# Designing a nanobody against a DNA repair protein-like protein

Target, a DNA repair protein-like protein: MNSLTERKIQQLLGKKLFLRKICIPNVLMWRPHNTEYEADFIYFDLKTRYVTEVEIKTSIEDFRRDFKKNHQHDNCNIKYLYYAIPIEVYALNKTEVLDAIGNNGLILITYKVRKDGAIIEQVDFKKRAKARKGTIPLNQNKLEYFMKIGCMKWVNR

Starting nanobody (VHH), numbered sequentially: EVQLQASGGGFVQPGGSLRLSCAASGATEYLVLMGWFRQAPGKEREFVSAINLLNPDRHYYADSVKGRFTISRDNSKNTVYLQMNSLRAEDTATYYCAWLDPRYDPDDFRYWGQGTQVTVSS

Predicted structure:
Amino acid sequence: MNSLTERKIQQLLGKKLFLRKICIPNVLMWRPHNTEYEADFIYFDLKTRYVTEVEIKTSIEDFRRDFKKNHQHDNCNIKYLYYAIPIEVYALNKTEVLDAIGNNGLILITYKVRKDGAIIEQVDFKKRAKARKGTIPLNQNKLEYFMKIGCMKWVNR
Amino acid sequence: EVQLQASGGGFVQPGGSLRLSCAASGATEYLVLMGWFRQAPGKEREFVSAINLLNPDRHYYADSVKGRFTISRDNSKNTVYLQMNSLRAEDTATYYCAWLDPRYDPDDFRYWGQGTQVTVSS
């Protein structure tokens, strides 16, 4: 089994969600004052058009750094924020992780034993995110933009 | 079921070294993460170190032992080691090995071995 990387977690998320959601890895998100940031992963559906952002952390040190920064993840379309982390990171640091994420959600990259005995990785939505206040759905122009670049981001990986 | 046997404890002076071993037997093909916890008298059990048996490049240390302790495994994946260097009095504890097995509760460690005593006396 290969190392659990951000790219691998993005693939697992995409595989879990692709039938019902538009999923985009490594995507630039706009911020106030004409600035941008790169989200690790976003998804949305065509019906509601609210964005869910997934911040991917592969170590406890990486996770801790996210909470030392000033405000981030402040795009006005992001209704839900999830943190996606390996089960090992969560299992060793449960209280710290749960306290730090607050009302945001938690996705675990867990293990599943298949019928043939193989151990595979899977996505588990461990804690549901609460909706962030004051967010708006994607307008038509932004929706069309994200749908267009979504294919390019998966191809150019 | 998995059975764990921890060994290698002992008495050592500060600055000394010990190497702990945890041998696993039984249904070991499903072990994902094996690790070490310790409990000093009058204190709660705390995490020390862990290693992913499917990908040993993924290993973890409590802040209190980073740079002093090294976790490793043998090629069989049935035994993990904890090399403890630069030991301090506060490392005195009973050391337990534990594992994560996805067939049970995937986010709970299970403790199956008897502990091994490490005593660091100044």

All structures and changes in binding described here were computed predictions, not measurements.

## CDR1 and CDR3 beside target V113 and I119

The first candidate carried Y30→I in the binder's CDR1 and scored below the starting design, which stayed the current lead. Isoleucine lay against target V113 and I119, as the tyrosine had. In CDR3, binder P106 gained contact with target I87, while binder D107 lost its backbone hydrogen bond to target K94. The contacts at position 30 itself did not explain the drop.

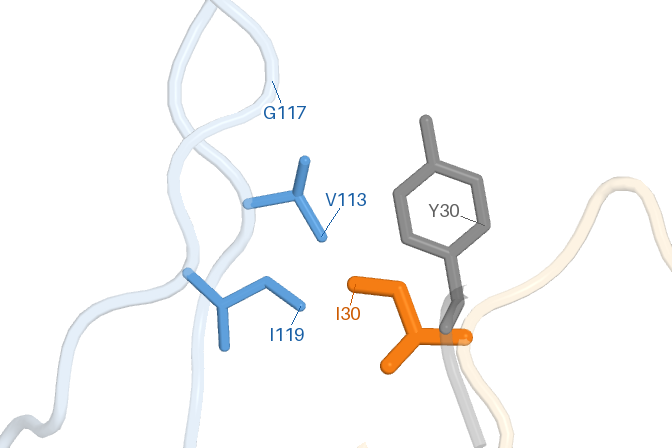
Y30→I beside target V113, G117 and I119, with the old side chain gray, the new one orange and target residues blue. Here and below, any dashes link polar atoms that lie close in one sampled model; the text counts only contacts that most of the models share.

L33→I in CDR1, together with P102→I and F109→M in CDR3, gave a predicted gain, and this candidate became the current lead. Binder P102 had rested on target Y111, whereas isoleucine also reached V113 and I119, a hydrophobic patch suited to a branched nonpolar side chain. Binder I33 stayed against target E88, and M109 only grazed target A91 and L92, where the phenylalanine had sat closely. Binder Y60 gained a hydrogen bond to target E88 and exchanged contact with L92 for V89. The wider reach of I102 may have helped, but none of these swaps was tested alone.

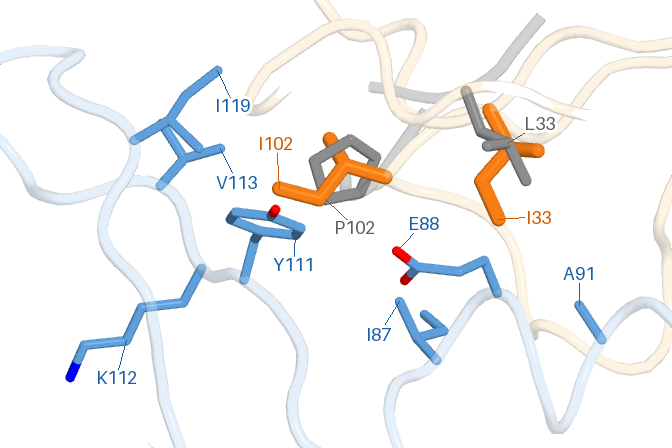
P102→I and L33→I with target E88, Y111, V113, I119 and nearby residues.

## CDR2 around target E88 and Y111

A candidate combining L54→Y in CDR2 with L100→I and D105→L in CDR3 ranked far lower than the current lead and was dropped. Binder L54 had nestled against target Y111 and I119, and L100 against target I87, while D105 had no lasting partner. The new complex could not be modelled reliably, so the loss could not be traced to a particular contact or swap.

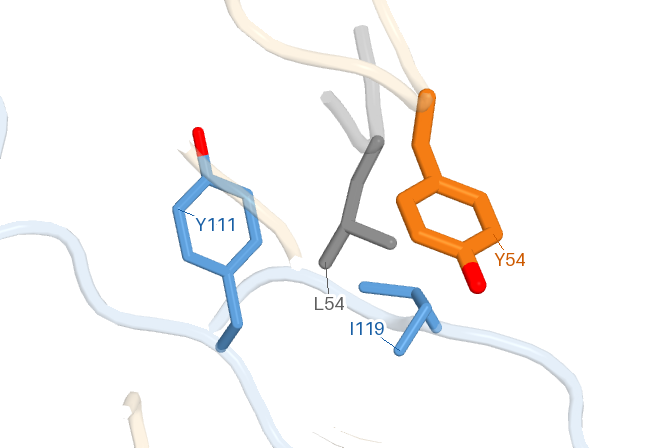
L54→Y next to target Y111 and I119.

On its own, N55→Y in CDR2 was inferior by the score and was not kept. The asparagine had hydrogen-bonded to target Y111. Tyrosine gave up that bond, spread across target M1, S3, L4, Y111 and E121, and hydrogen-bonded to E121. Meanwhile, binder framework residue F37 lost contact with target L92. Touching more of the target did not improve predicted binding in this setting.

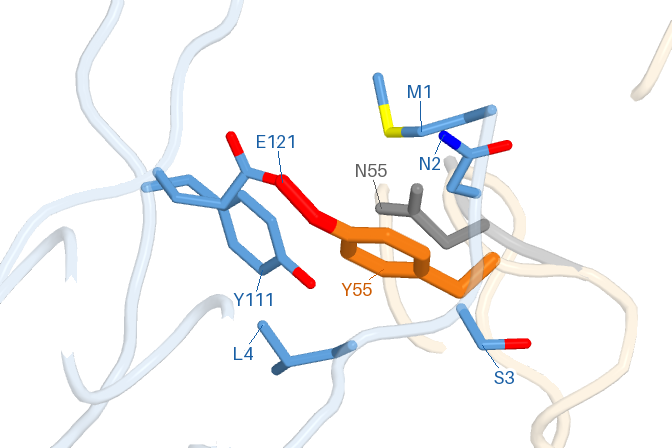
N55→Y among target M1, N2, S3, L4, Y111 and E121.

The nearby swap N52→T brought a large predicted loss, leaving the current lead unchanged. Binder N52 had hydrogen-bonded to target E88 and Y111, and with threonine no dependable binding arrangement emerged. An asparagine amide can both donate and accept hydrogen bonds, and the shorter threonine, with only a hydroxyl, probably could not span the same partners.

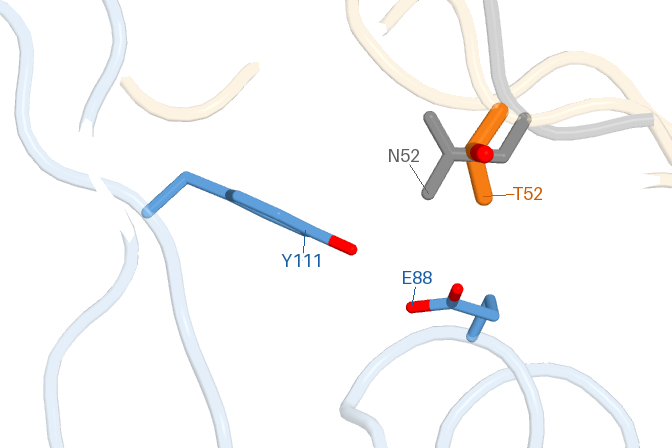
N52→T beside target E88 and Y111.

## CDR3 near target Y90 and K126

With D107→E in CDR3, the candidate scored above the current lead and replaced it. Glutamate preserved the aspartate's contact with target Y90, its backbone hydrogen bond to K94 and its salt bridge with K126. It also settled against target L108 and K126, suggesting that the extra methylene improved the fit while keeping a useful charge. Elsewhere, binder R58 gained contact with target T5 and P86 and lost a hydrogen bond to Y111.

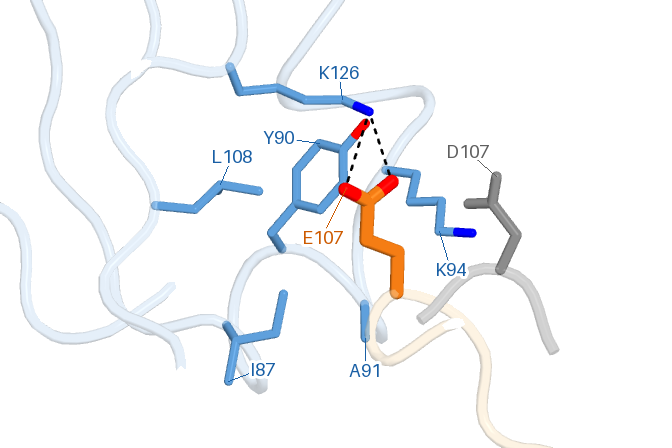
D107→E with target Y90, K94, L108 and K126, the old binder overlaid on the new pose.

Combining N52→F in CDR2 with P106→H and E107→W in CDR3 produced a candidate that scored far below the current lead and was discarded. The binder could no longer be placed on the target with confidence. Aromatic rings had replaced both the amide that bonded to target E88 and Y111 and the carboxylate that paired with target K126, and either change could have been costly. Binder P106 had made only light contact with target I87, A91 and T110.

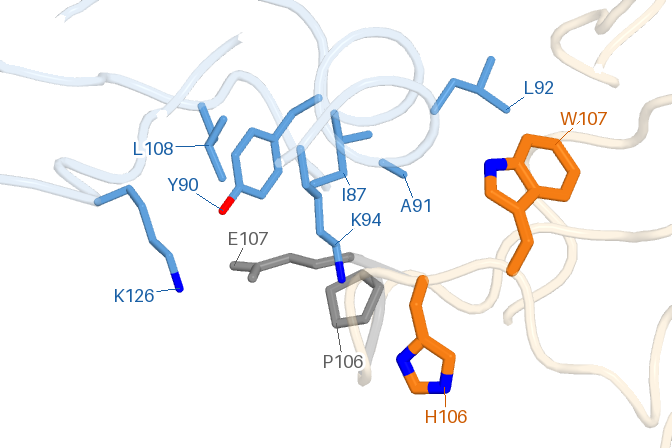
E107→W and P106→H near target I87, Y90, K94 and K126, the variant overlaid on the earlier design's pose.

## The loops between the target's N-terminus and Y111

Y30→S, N52→I, L54→M and L100→F, spread over all three CDRs, together ranked far lower and were not carried forward. In the current lead, binder Y30 and L54 covered the target's Y111, V113 and I119 patch, while L100 just brushed target A91. The candidate yielded no trustworthy pose for comparison. Isoleucine could not supply the side-chain hydrogen bonds of N52, a plausible cause, though the other swaps may have contributed.

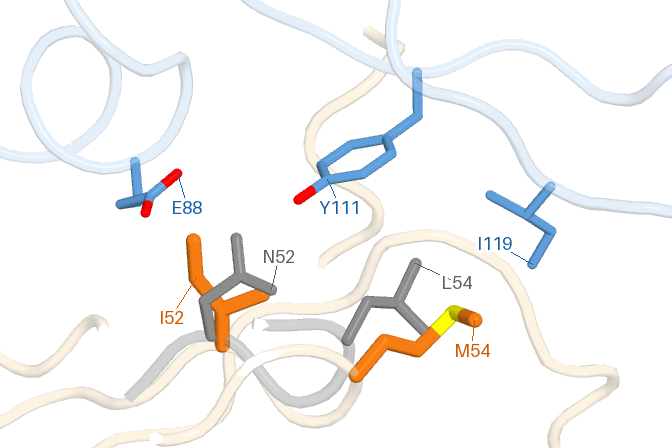
N52→I and L54→M by target E88, Y111 and I119, the variant overlaid on the earlier design's pose.

A predicted loss followed D57→Y in CDR2, so the aspartate stayed. Binder D57 had only skimmed target L4, whereas tyrosine leaned on target M1. At the same time, binder N55 lost its hydrogen bond to target Y111, and binder R58 lost contact with target T5. The ring may have reached the N-terminus at the expense of its neighbours in the loop.

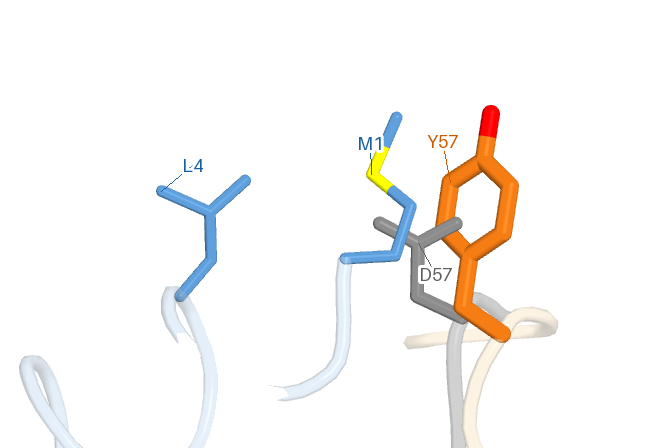
D57→Y beside target M1 and L4.

The candidate with Y30→G, L54→I, N55→Y and D108→E was superior by the score and became the current lead. Binder Y55 traded the asparagine's hydrogen bond to target Y111 for one to E121, and lay across N2, S3, L4, Y111 and E121. Binder I54 kept the contacts with target Y111 and I119, and E108 kept the salt bridge with target K94. Glycine at 30 left only a faint touch on target V113, but binder V32 now reached I119.

Binder D57 also gained a hydrogen bond to target S3. Binder R58 shifted from target T5 to L4 and lost a salt bridge with E121, and binder F37 left target L92. Since N55→Y alone had scored below the lead of its time, either the accompanying swaps made tyrosine a better fit or they outweighed its cost.

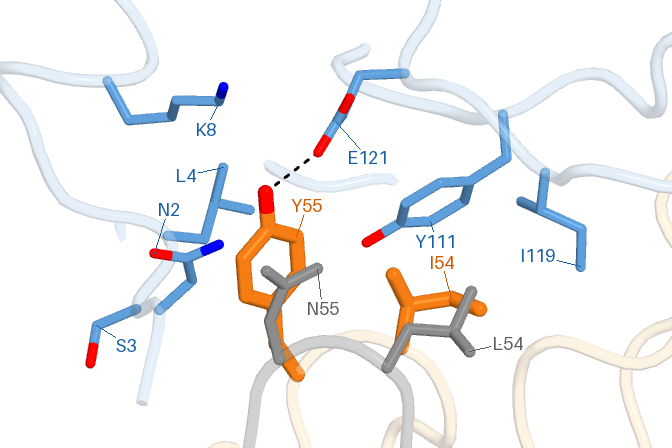
N55→Y and L54→I with target N2, S3, L4, Y111, I119 and E121.

Tried on this new background, N52→T scored far below the current lead and was again rejected. This time a pose was available: threonine touched target E88 but lacked the asparagine's hydrogen bonds to E88 and Y111. Binder Y55 also stopped lying against target E121, and binder R58 against target P86. This supported the inference that the N52 amide held CDR2 in position.

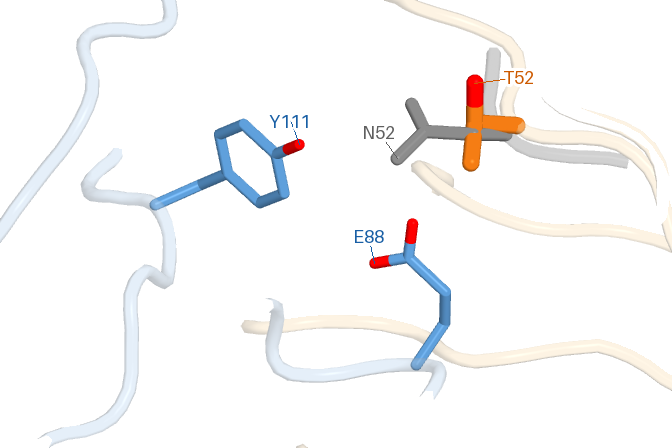
N52→T with target E88 and Y111.

## CDR2 and CDR3 together

I54→T, Y55→R, D57→E and E107→Q jointly caused a large predicted loss, and the current lead stood. No reliable complex was obtained, so any explanation rested on the old contacts. Threonine offered less nonpolar surface to target Y111 and I119, arginine replaced the ring beside the target's N-terminus, and glutamate lengthened the residue that had bonded to target S3. Glutamine at 107 kept glutamate's size but lacked the charge for a salt bridge with target K126.

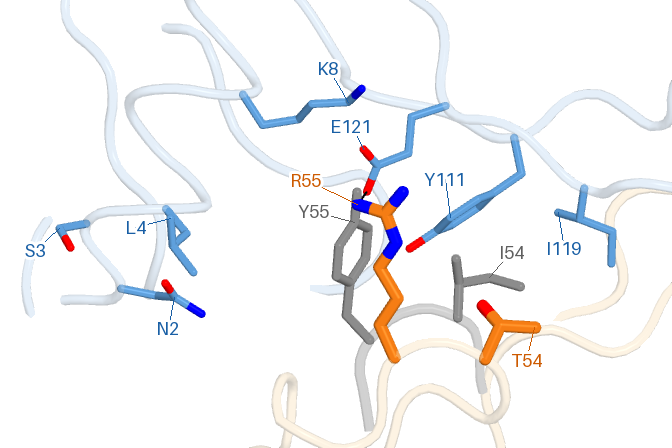
Y55→R and I54→T near target S3, L4, Y111, I119 and E121.

Another candidate, carrying I54→P, Y55→F, L100→F and E107→R, was far inferior by the score and was set aside. Its placement on the target was uncertain. Arginine put a positive charge where glutamate had paired with target K126, and phenylalanine at 55 lacked a hydroxyl to offer target E121. Proline may have strained CDR2, while binder L100 had been only loosely in touch with target I87 and A91. These effects could not be separated.

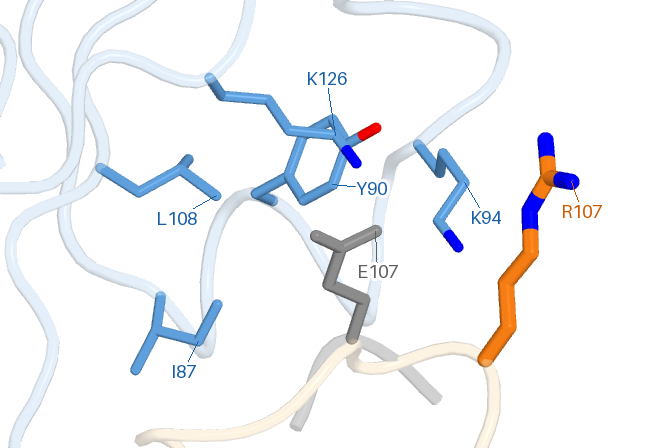
E107→R near target Y90, K94, L108 and K126, the variant overlaid on the earlier design's pose.

With N52→D, I54→F, Y55→D and E107→T, the binder ranked far lower than the current lead, and none of the swaps was kept. It adopted a different pose. Binder position 54 moved from target Y111 and I119 to I87 and A91, while position 107 left target Y90, K94 and K126 and merely grazed I119. Binder D52 hardly reached target Y111, and D55 had no consistent partner. Altering the polar anchors of both loops probably left too little to hold the earlier orientation.

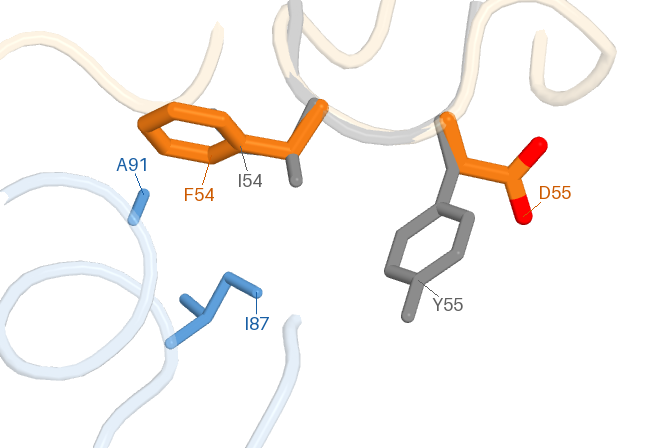
Y55→D and I54→F with target I87 and A91, the old binder overlaid on the new pose.

## The CDR1 edge and binder position 58

E29→S in CDR1 scored about level with the current lead, which was retained. Glutamate and serine alike made only glancing contact with target V113 and I119. This position apparently sat too far out at the rim for the change in length and charge to matter much.

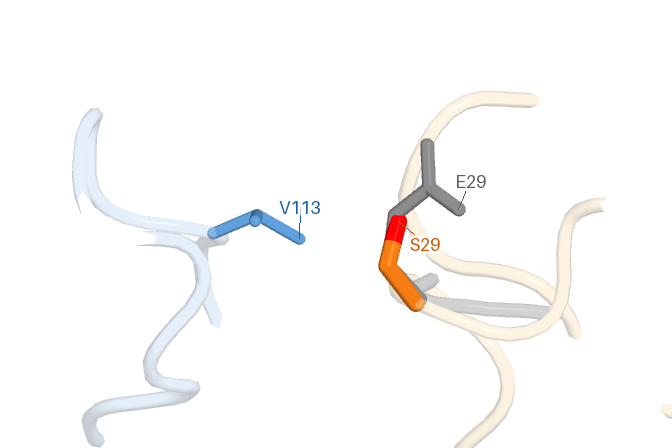
E29→S beside target V113.

Together, E29→T and G30→V in CDR1 and I54→Q and R58→Y in CDR2 gave a large predicted loss and were not adopted. The CDR1 residues stayed marginal, and Q54 kept the contacts with target Y111 and I119, although with a polar side chain. Binder R58 had touched target L4 and P86, hydrogen-bonded to the backbone of target T58 and formed a salt bridge with E88. Tyrosine instead lay against target S3, L4 and T58 and bonded to the backbone of L4 and T5.

Binder Y55 also came away from target Y111, binder D57 lost its bond to target S3, and binder Y60 left target L92. This wider disturbance may explain the loss, but no single swap could be blamed.

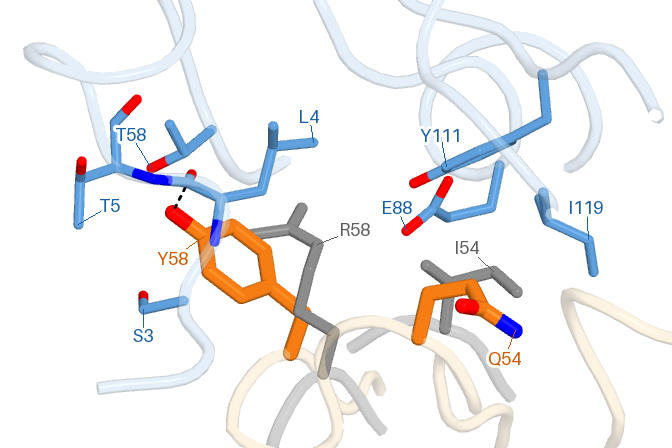
R58→Y and I54→Q among target L4, T5, T58, E88, Y111 and I119.

The single swap R58→K ranked about the same as the current lead, so arginine remained. Lysine rested on target L4 and T58, without the arginine's contact with P86, backbone hydrogen bond to T58 or salt bridge with E88. Binder N52 gained close contact with target E88, binder D57 switched its hydrogen bond from target S3 to the L4 backbone, and binder Y60 lost target L92. The salt bridge therefore seemed dispensable, at least with these rearrangements.

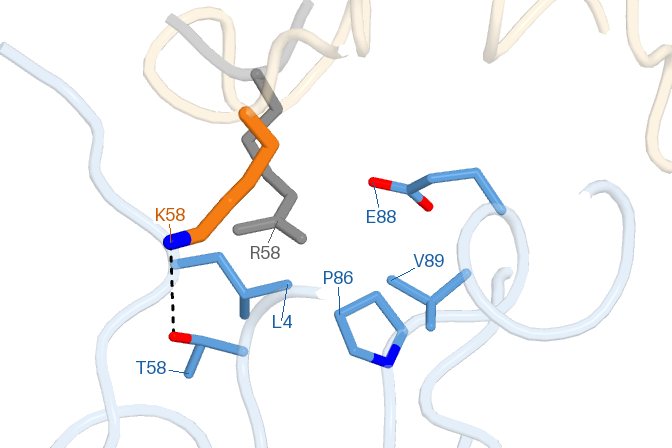
Binder R58→K with target L4, T58, P86, E88 and V89.

## The whole interface

The best design overall was: EVQLQASGGGFVQPGGSLRLSCAASGATEGLVIMGWFRQAPGKEREFVSAINLIYPDRHYYADSVKGRFTISRDNSKNTVYLQMNSLRAEDTATYYCAWLDIRYDPEEMRYWGQGTQVTVSS

It carried Y30→G, L33→I, L54→I, N55→Y, P102→I, D107→E, D108→E and F109→M. It ranked far higher than the starting nanobody, and its interface was predicted with confidence.

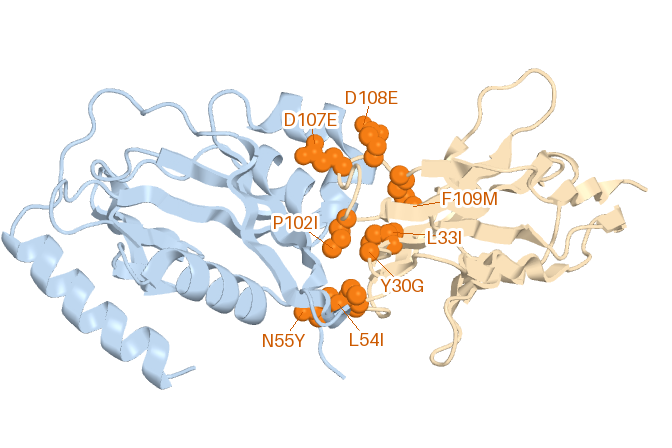
The final complex, with the target pale blue, the binder pale orange and side chains that differ from the start as orange spheres.

The predictions favored a binder with polar anchors in CDR2 and CDR3. The clearest was asparagine at 52, hydrogen-bonded to target E88 and Y111: every candidate that replaced it ranked far lower, including those with threonine as the only swap. At binder position 107, glutamate was preferred to aspartate for the site formed by target Y90, K94 and K126. Candidates without an acid there all scored far below the lead, although each carried other swaps. Either acid at binder position 108 paired with target K94.

Around these anchors, the predictions favored nonpolar cover for target Y111, V113 and I119, supplied by binder V32, I54 and I102, with framework F47 and Y60 against target L92. Binder Y55 extended the interface to the target's N-terminus and E121, but belonged to a predicted gain only in combination. Binder position 29 tolerated serine, and position 58 accepted lysine as well as arginine.

The swaps to avoid, by these predictions, were replacements of N52, tyrosine at 57 and isoleucine at 30. Removing the negative charge at 107, or putting an aromatic, polar or proline residue at 54, also looked unfavorable, though that evidence came only from combined swaps.